# Mutations in a nanobody designed against an NTF2-related export protein

The nanobody covered a surface of the NTF2-related export protein from Saccharomycetales where a helix, strands and loops brought methionine, proline and aromatic side chains together with polar groups. All structures and changes in binding described here came from computation, not experiment.

Target sequence: MTESHSFYNQFFKALDGYRQNLPQFLRPDTAIVWCGNPIGGGEAFLQMYAQMPETQHDVTEYNVHPLMGGNGAISMTLNTSGKVKFGSERGQNVMGFSAIFFLRKDPGSSQVQITSMSYRLVHKPSDATLQM

Starting nanobody sequence: QGQLVESGGGLVQPGGSLRLSCADAGSFSNYFYIAWYRQAPGKERELVARIYFFGLTQYADFVKGRFTISRDNAKSTLYLQMNSLKPEDTAMYYCARYDLPEFPPREYWGQGTRVTVSA

Predicted complex (target, then binder):
């Protein structure tokens, strides 16, 4: 799935250092649940993530499941998992993550859009600490 | 609604300890992070420690393990345990809360509690 492989590389790159590129994937009506909290659309997610410390995601596993799309649209689910590091320190503040996306690409569009996303940290940090 | 009230400041000798509290008259259910900041006379306000709703904590480098941020969600209270206090820690300490985003942005501050570390 070329679209899914390009999407998750671009999306996690945007999260991890090019956050100005996040809006291209998001809509006002994108349905988001982040660590158990519903987030009211793409703009709210951007505001939330702007307050996040630096992140570095390492996607170690993924599954893509194509869905039937209407009117020439491409639809799929994408399940990603791996590790996320908070901050710039080596080997510390690393947690597991899982993120599930429902993606759509309309005919004639160059851009994959997130219709819904669910993101979760797998191991809550008991000692996750960032030096500033 | 979101009113933060700090307490627990006071005068302490170097090497002593204080525990600051920040009570929120509202609920702790919708915050993105809650943090302690401080401002010494003639200096800019600076972050001391922050805790995100998902449990991640951040500390300023000057803390060097001496302070611990914690929370009690049942009591809607944020704490800062300060140990091994130094004269340099003398400042007004503020609690600040940044809520999960909605329209408009919701960030608000307490009025502060004074910490003085002096022989």
């Amino acid at each position: 799935m070329t679209e899914s492989h390009s999407f998750y590389n671009q999306f996690f790159k945007a999260l991890d250092g090019y956050r100005q590129n996040l809006p291209q994937f998001l809509r006002p009506d994108t349905a988001i649940v982040w660590c158990g909290n519903p987030i009211g659309g793409g703009e709210a997610f951007l505001q939330m993530y702007a307050q996040m410390p630096e992140t570095q995601h390492d996607v170690t596993e993924y599954n893509v499941h194509p869905l039937m799309g209407g009117n020439g649209a491409i639809s799929m689910t994408l399940n990603t998992s791996g590790k996320v590091k908070f901050g710039s320190e080596r080997g510390q503040n690393v947690m597991g993550f899982s993120a599930i996306f429902f993606l759509r690409k309309d005919p004639g569009s160059s851009q994959v859009q997130i219709t819904s996303m669910s993101y979760r940290l797998v191991h809550k940090p008991s000692d996750a600490t960032l030096q500033m | 609604q979101g009113q933060l009230v700090e307490s627990g400041g006071g005068l302490v000798q170097p090497g002593g300890s204080l525990r600051l509290s920040c009570a929120d008259a509202g609920s702790f259910s919708n915050y993105f992070y809650i943090a302690w900041y401080r401002q010494a006379p003639g200096k800019e306000r600076e972050l001391v420690a922050r805790i995100y709703f998902f449990g991640l904590t951040q500390y300023a480098d000057f803390v060097k393990g001496r302070f611990t941020i914690s929370r009690d969600n049942a009591k809607s209270t944020l704490y800062l345990q300060m140990n091994s206090l130094k004269p340099e820690d003398t400042a007004m300490y503020y609690c600040a809360r940044y809520d999960l985003p909605e329209f408009p942005p919701r960030e608000y501050w307490g009025q502060g509690t004074r910490v003085t570390v002096s022989a």

Residues were numbered sequentially along each chain, without an antibody scheme. Initially, binder F32 and Y33 in CDR1 lay against target Q51, binder F54 and L56 in CDR2 met target F86, and binder L100 and P101 in CDR3 rested on target M48. Each mutant was built from and compared with the template, meaning the best design so far. All mutations were in the binder.

## 1. Positions 52 and 101

Mutating Y to R at position 52 and P to Q at position 101 was predicted to weaken binding greatly. Y52 had hydrogen-bonded to the backbone of target Q51 and touched target P53, while P101 had met target A44 and M48. The mutant could not be placed reliably, so its contacts were unknown.

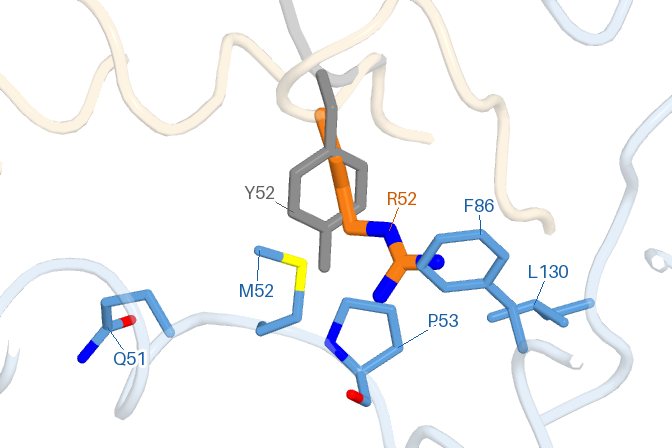
Y to R at position 52, overlaid on the template pose near target Q51 and P53, with the old side chain gray, the new one orange and target residues blue. These views use one predicted model apiece and draw its polar contacts as dashes; the text goes by what most predictions agree on, which may be fewer bonds.

## 2. Positions 56 and 100

With L to F at both positions 56 and 100, computed binding went up, and this mutant became the template. F56 kept the leucine's contacts with target P53 and F86 and added target G87 and N93. F100 reached target I39 as well as N37 and M48. The pose shifted, with binder F54 gaining target P53 and binder F53 losing target W34. The larger rings probably covered these loops more fully, although neither mutation was tested alone.

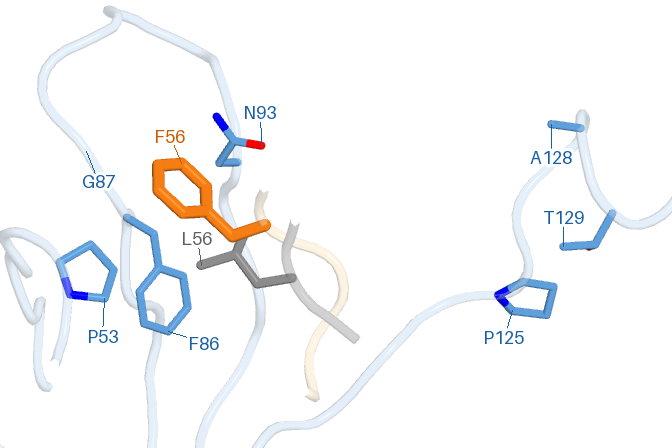
L to F at position 56, with target P53, F86, G87 and N93.

## 3. Position 103

F to G at position 103 was predicted to strengthen binding and was carried forward. This CDR3 residue only grazed the target, at G40 before and A44 afterwards. Its neighbours P101 and E102, however, each gained a backbone-to-backbone hydrogen bond with target G40, and E102 also settled against target P38. Glycine's small size and flexibility may have let the loop approach more closely.

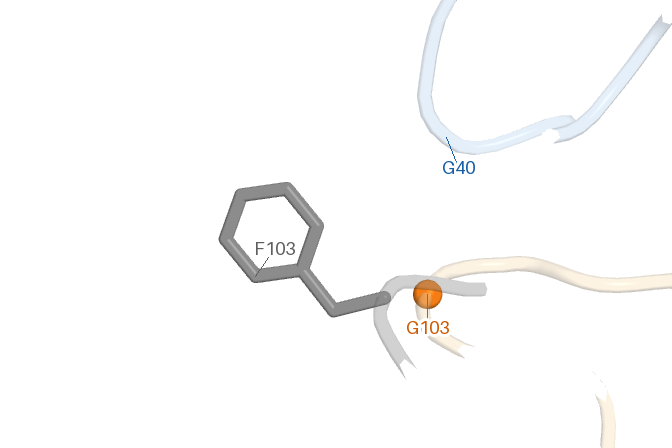
F to G at position 103, with target G40.

## 4. Positions 54 and 105

The mutant carrying F to W at position 54 and P to N at position 105 was far inferior by the score. F54 had occupied a hydrophobic patch formed by target M52, P53, F86, M95 and L121, and P105 in CDR3 had leaned on target Q47. No dependable pose emerged. Crowding by tryptophan and loss of proline's rigidity were both possible causes.

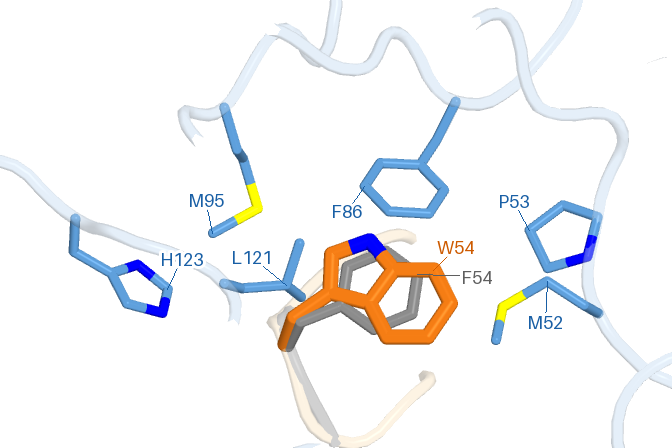
F to W at position 54, overlaid on the template pose near target M52, F86, M95 and L121.

## 5. Positions 54 and 102

After F to V at position 54 and E to F at position 102, computed binding fell sharply. Valine reached only target F86 and L121. F102 lay against target N37, I39 and M48, in place of the glutamate's contact with target P38 and backbone bond to target G40. The penalty could have arisen at either site.

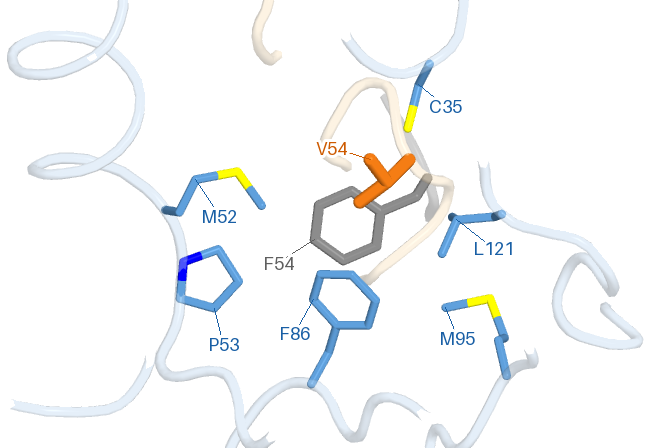
F to V at position 54, with target M52, P53, F86, M95 and L121.

## 6. Positions 56 and 100

F to K at position 56 with F to L at position 100 gave a mutant predicted to bind much more weakly. It lacked both rings introduced in mutant 2, and its placement was uncertain. Leucine at 100 had been accommodated in the starting design, so a charge beside nonpolar target P53 and F86 was a plausible but unproven cause.

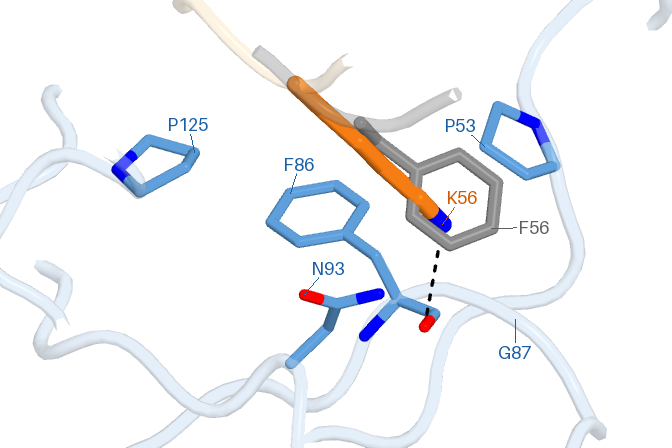
F to K at position 56, with target P53, F86, G87 and N93.

## 7. Positions 33 and 107

Y to F at position 33 and E to M at position 107 improved the modelled interface, and both entered the template. F33 rested on target Q51 as tyrosine had, and residue 107 in CDR3 made no lasting target contact in either form. Elsewhere, binder R50 in CDR2 gained a hydrogen bond to target Q51. The benefit therefore appeared indirect and could not be assigned to one mutation.

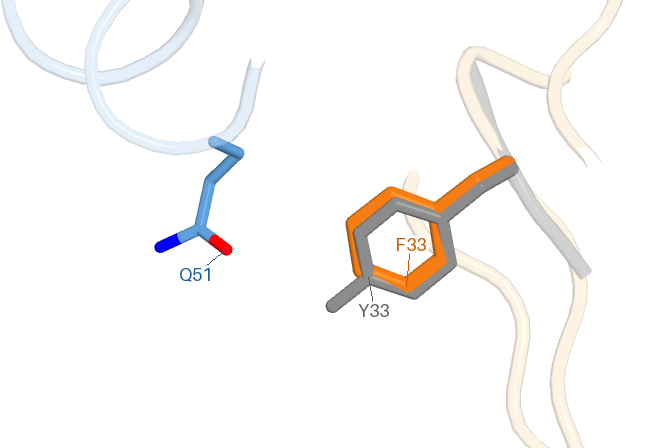
Y to F at position 33, with target Q51.

## 8. Positions 54 and 56

F to I at position 54 and F to Y at position 56 left computed binding essentially unchanged, and the template was retained. Y56 preserved the contacts with target P53, F86, G87 and N93, whereas I54 touched only target F86. The contacts did not explain why so much lost packing was tolerated.

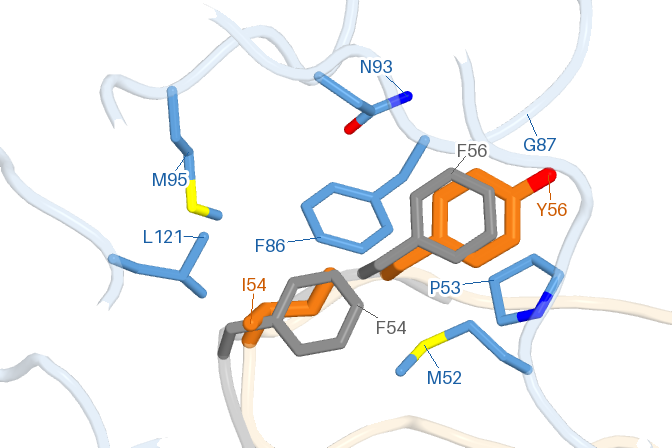
F to Y at position 56 and F to I at position 54, with target P53, F86, N93 and L121.

## 9. Positions 32 and 98

The combination of F to L at position 32 and Y to V at position 98 was predicted to weaken binding. F32 had spanned target M48, Q51 and M52, of which leucine kept only M48. Y98 in CDR3 had pressed against target Q51, which valine scarcely reached. Binder Y52 gained target M52, but binder R50 lost its hydrogen bond. The smaller side chains probably left target Q51 less well enclosed.

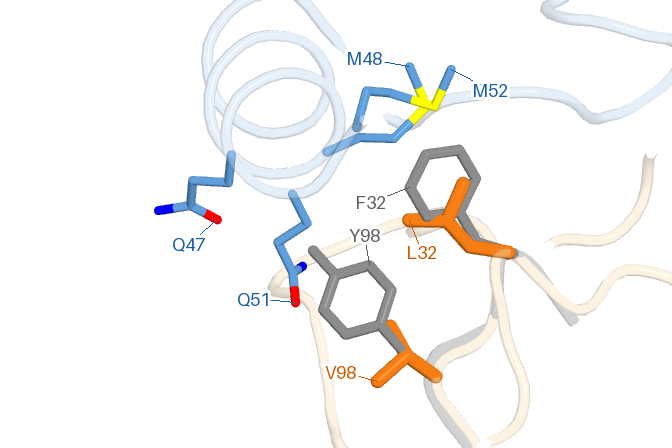
F to L at position 32 and Y to V at position 98, with target Q47, M48, Q51 and M52.

## 10. Positions 54 and 98

With F to G at position 54 and Y to F at position 98, computed binding dropped steeply. No trustworthy pose was obtained. Glycine offered no side chain to the patch around target F86, while phenylalanine kept the ring that had met target Q51 but lacked the hydroxyl. The first change was chemically more drastic, though their effects were not separated.

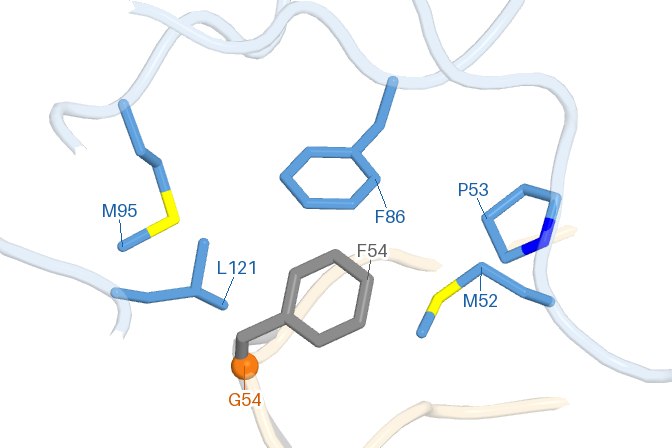
F to G at position 54, overlaid on the template pose near target M52, P53, F86, M95 and L121.

## 11. Positions 54 and 100

F to M at position 54 and F to T at position 100 produced a mutant inferior by the score. Methionine kept target F86, M95 and L121 but lost target M52 and P53. Threonine retained only target N37, and the bond from binder R50 to target Q51 disappeared. A small polar residue may have been a poor partner for hydrophobic target I39 and M48.

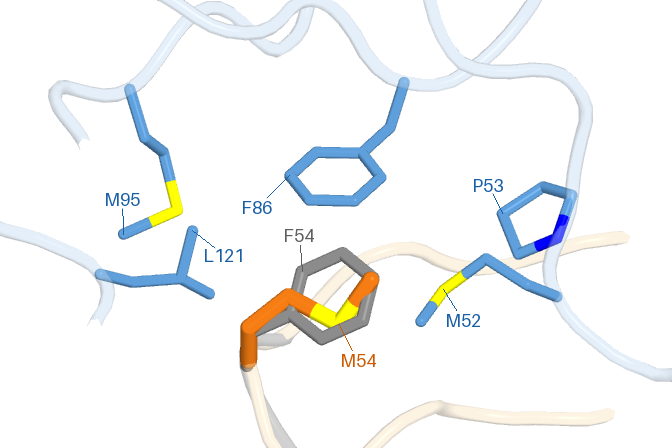
F to M at position 54, with target M52, P53, F86, M95 and L121.

## 12. Positions 53 and 56

On mutation of F to N at position 53 and F to L at position 56, the modelled interface deteriorated. F53 in CDR2 had sat against target C35 and L121, whereas asparagine merely brushed target W34 and N37. L56 no longer reached target G87. Reduced nonpolar coverage probably outweighed a new contact between binder F100 and target W34.

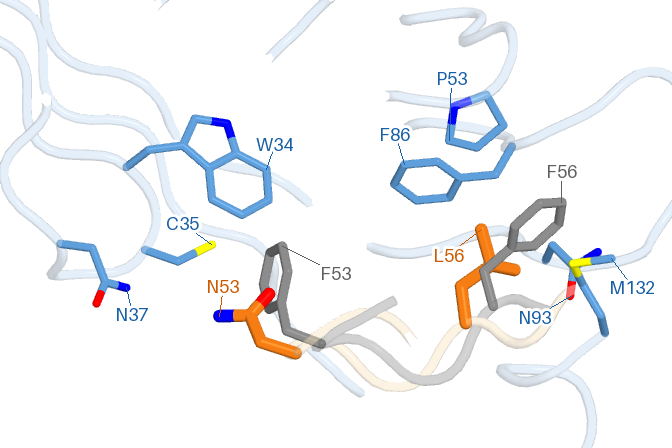
F to L at position 56 and F to N at position 53, with target W34, C35, N37, P53 and F86.

## 13. Positions 33 and 101

A mutant with F to L at position 33 and P to T at position 101 was predicted to bind far more weakly. L33 still met target Q51. P101 had contacted target I39, A44 and M48 and bonded to target G40, but threonine touched only target P38. The pose shifted, and binder F32, F54 and F100 lost target Q51, M95 and N37, respectively, although F100 gained target Q47. Removing proline may have unsettled CDR3, but a contribution from position 33 remained possible.

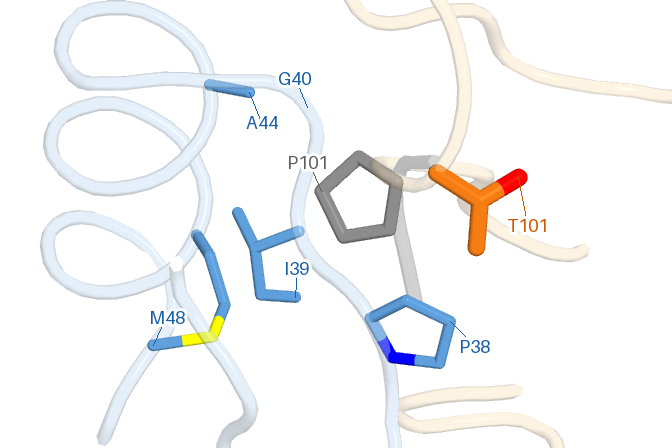
P to T at position 101, with target P38, I39, G40, A44 and M48.

## 14. Positions 56 and 98

F to S at position 56 and Y to H at position 98 lowered computed binding. Serine hydrogen-bonded to target N93 and histidine to target Q51, replacing the earlier packing. These bonds, which had to compete with water, apparently did not repay the lost ring contacts.

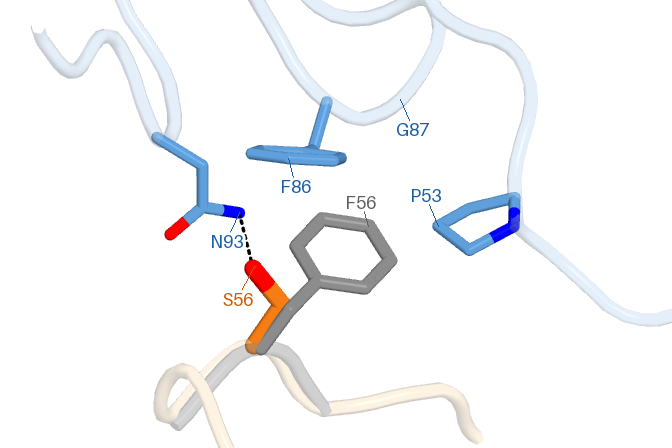
F to S at position 56, with target P53, F86, G87 and N93.

## 15. Position 101

P to E at position 101 was predicted to weaken binding. Glutamate only skimmed target P38, I39 and G40, losing proline's nonpolar packing and the backbone hydrogen bond. This single mutation suggested that proline's compact, rigid ring suited the site, consistent with mutants 1 and 13.

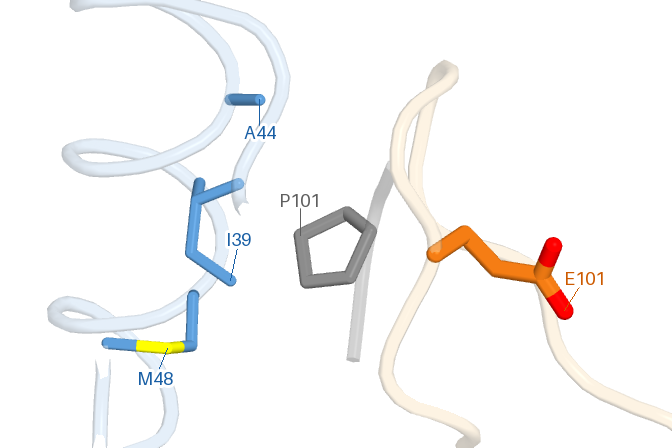
P to E at position 101, with target I39, A44 and M48.

## Final design and target preferences

Mutant 7 was the best design, with a confidently modelled interface, and was predicted to bind far more tightly than the starting nanobody. It carried Y to F at position 33, L to F at positions 56 and 100, F to G at position 103 and E to M at position 107.

Final sequence: QGQLVESGGGLVQPGGSLRLSCADAGSFSNYFFIAWYRQAPGKERELVARIYFFGFTQYADFVKGRFTISRDNAKSTLYLQMNSLKPEDTAMYYCARYDFPEGPPRMYWGQGTRVTVSA

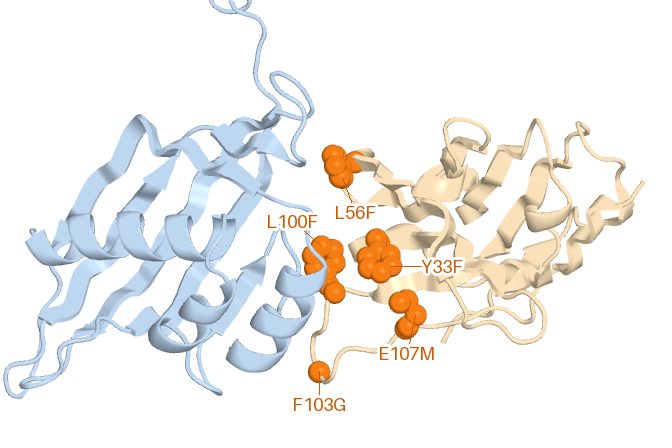
The final complex, with the target pale blue, the binder pale orange and side chains that differed from the start as orange spheres.

The predictions favored broad aromatic coverage. In CDR2, this meant F53 against target C35 and L121, a ring at 56 across target P53, F86, G87 and N93, and a hydrophobic residue at 54. Phenylalanine reached furthest across the patch at 54, although isoleucine was tolerated alongside Y56. Target Q51 was best surrounded by binder rings at 32, 33 and 98, with hydrogen bonds from binder R50 and Y52. In CDR3, the preferred arrangement placed F100 and P101 over target I39 and M48, with glycine at 103 apparently allowing backbone bonds to target G40.

The predictions disfavored replacing binder P101 or keeping a bulky ring at 103, the two findings supported by single mutations. Paired mutations also argued, less specifically, against exchanging the interface rings for small, polar or charged side chains, even where new hydrogen bonds formed.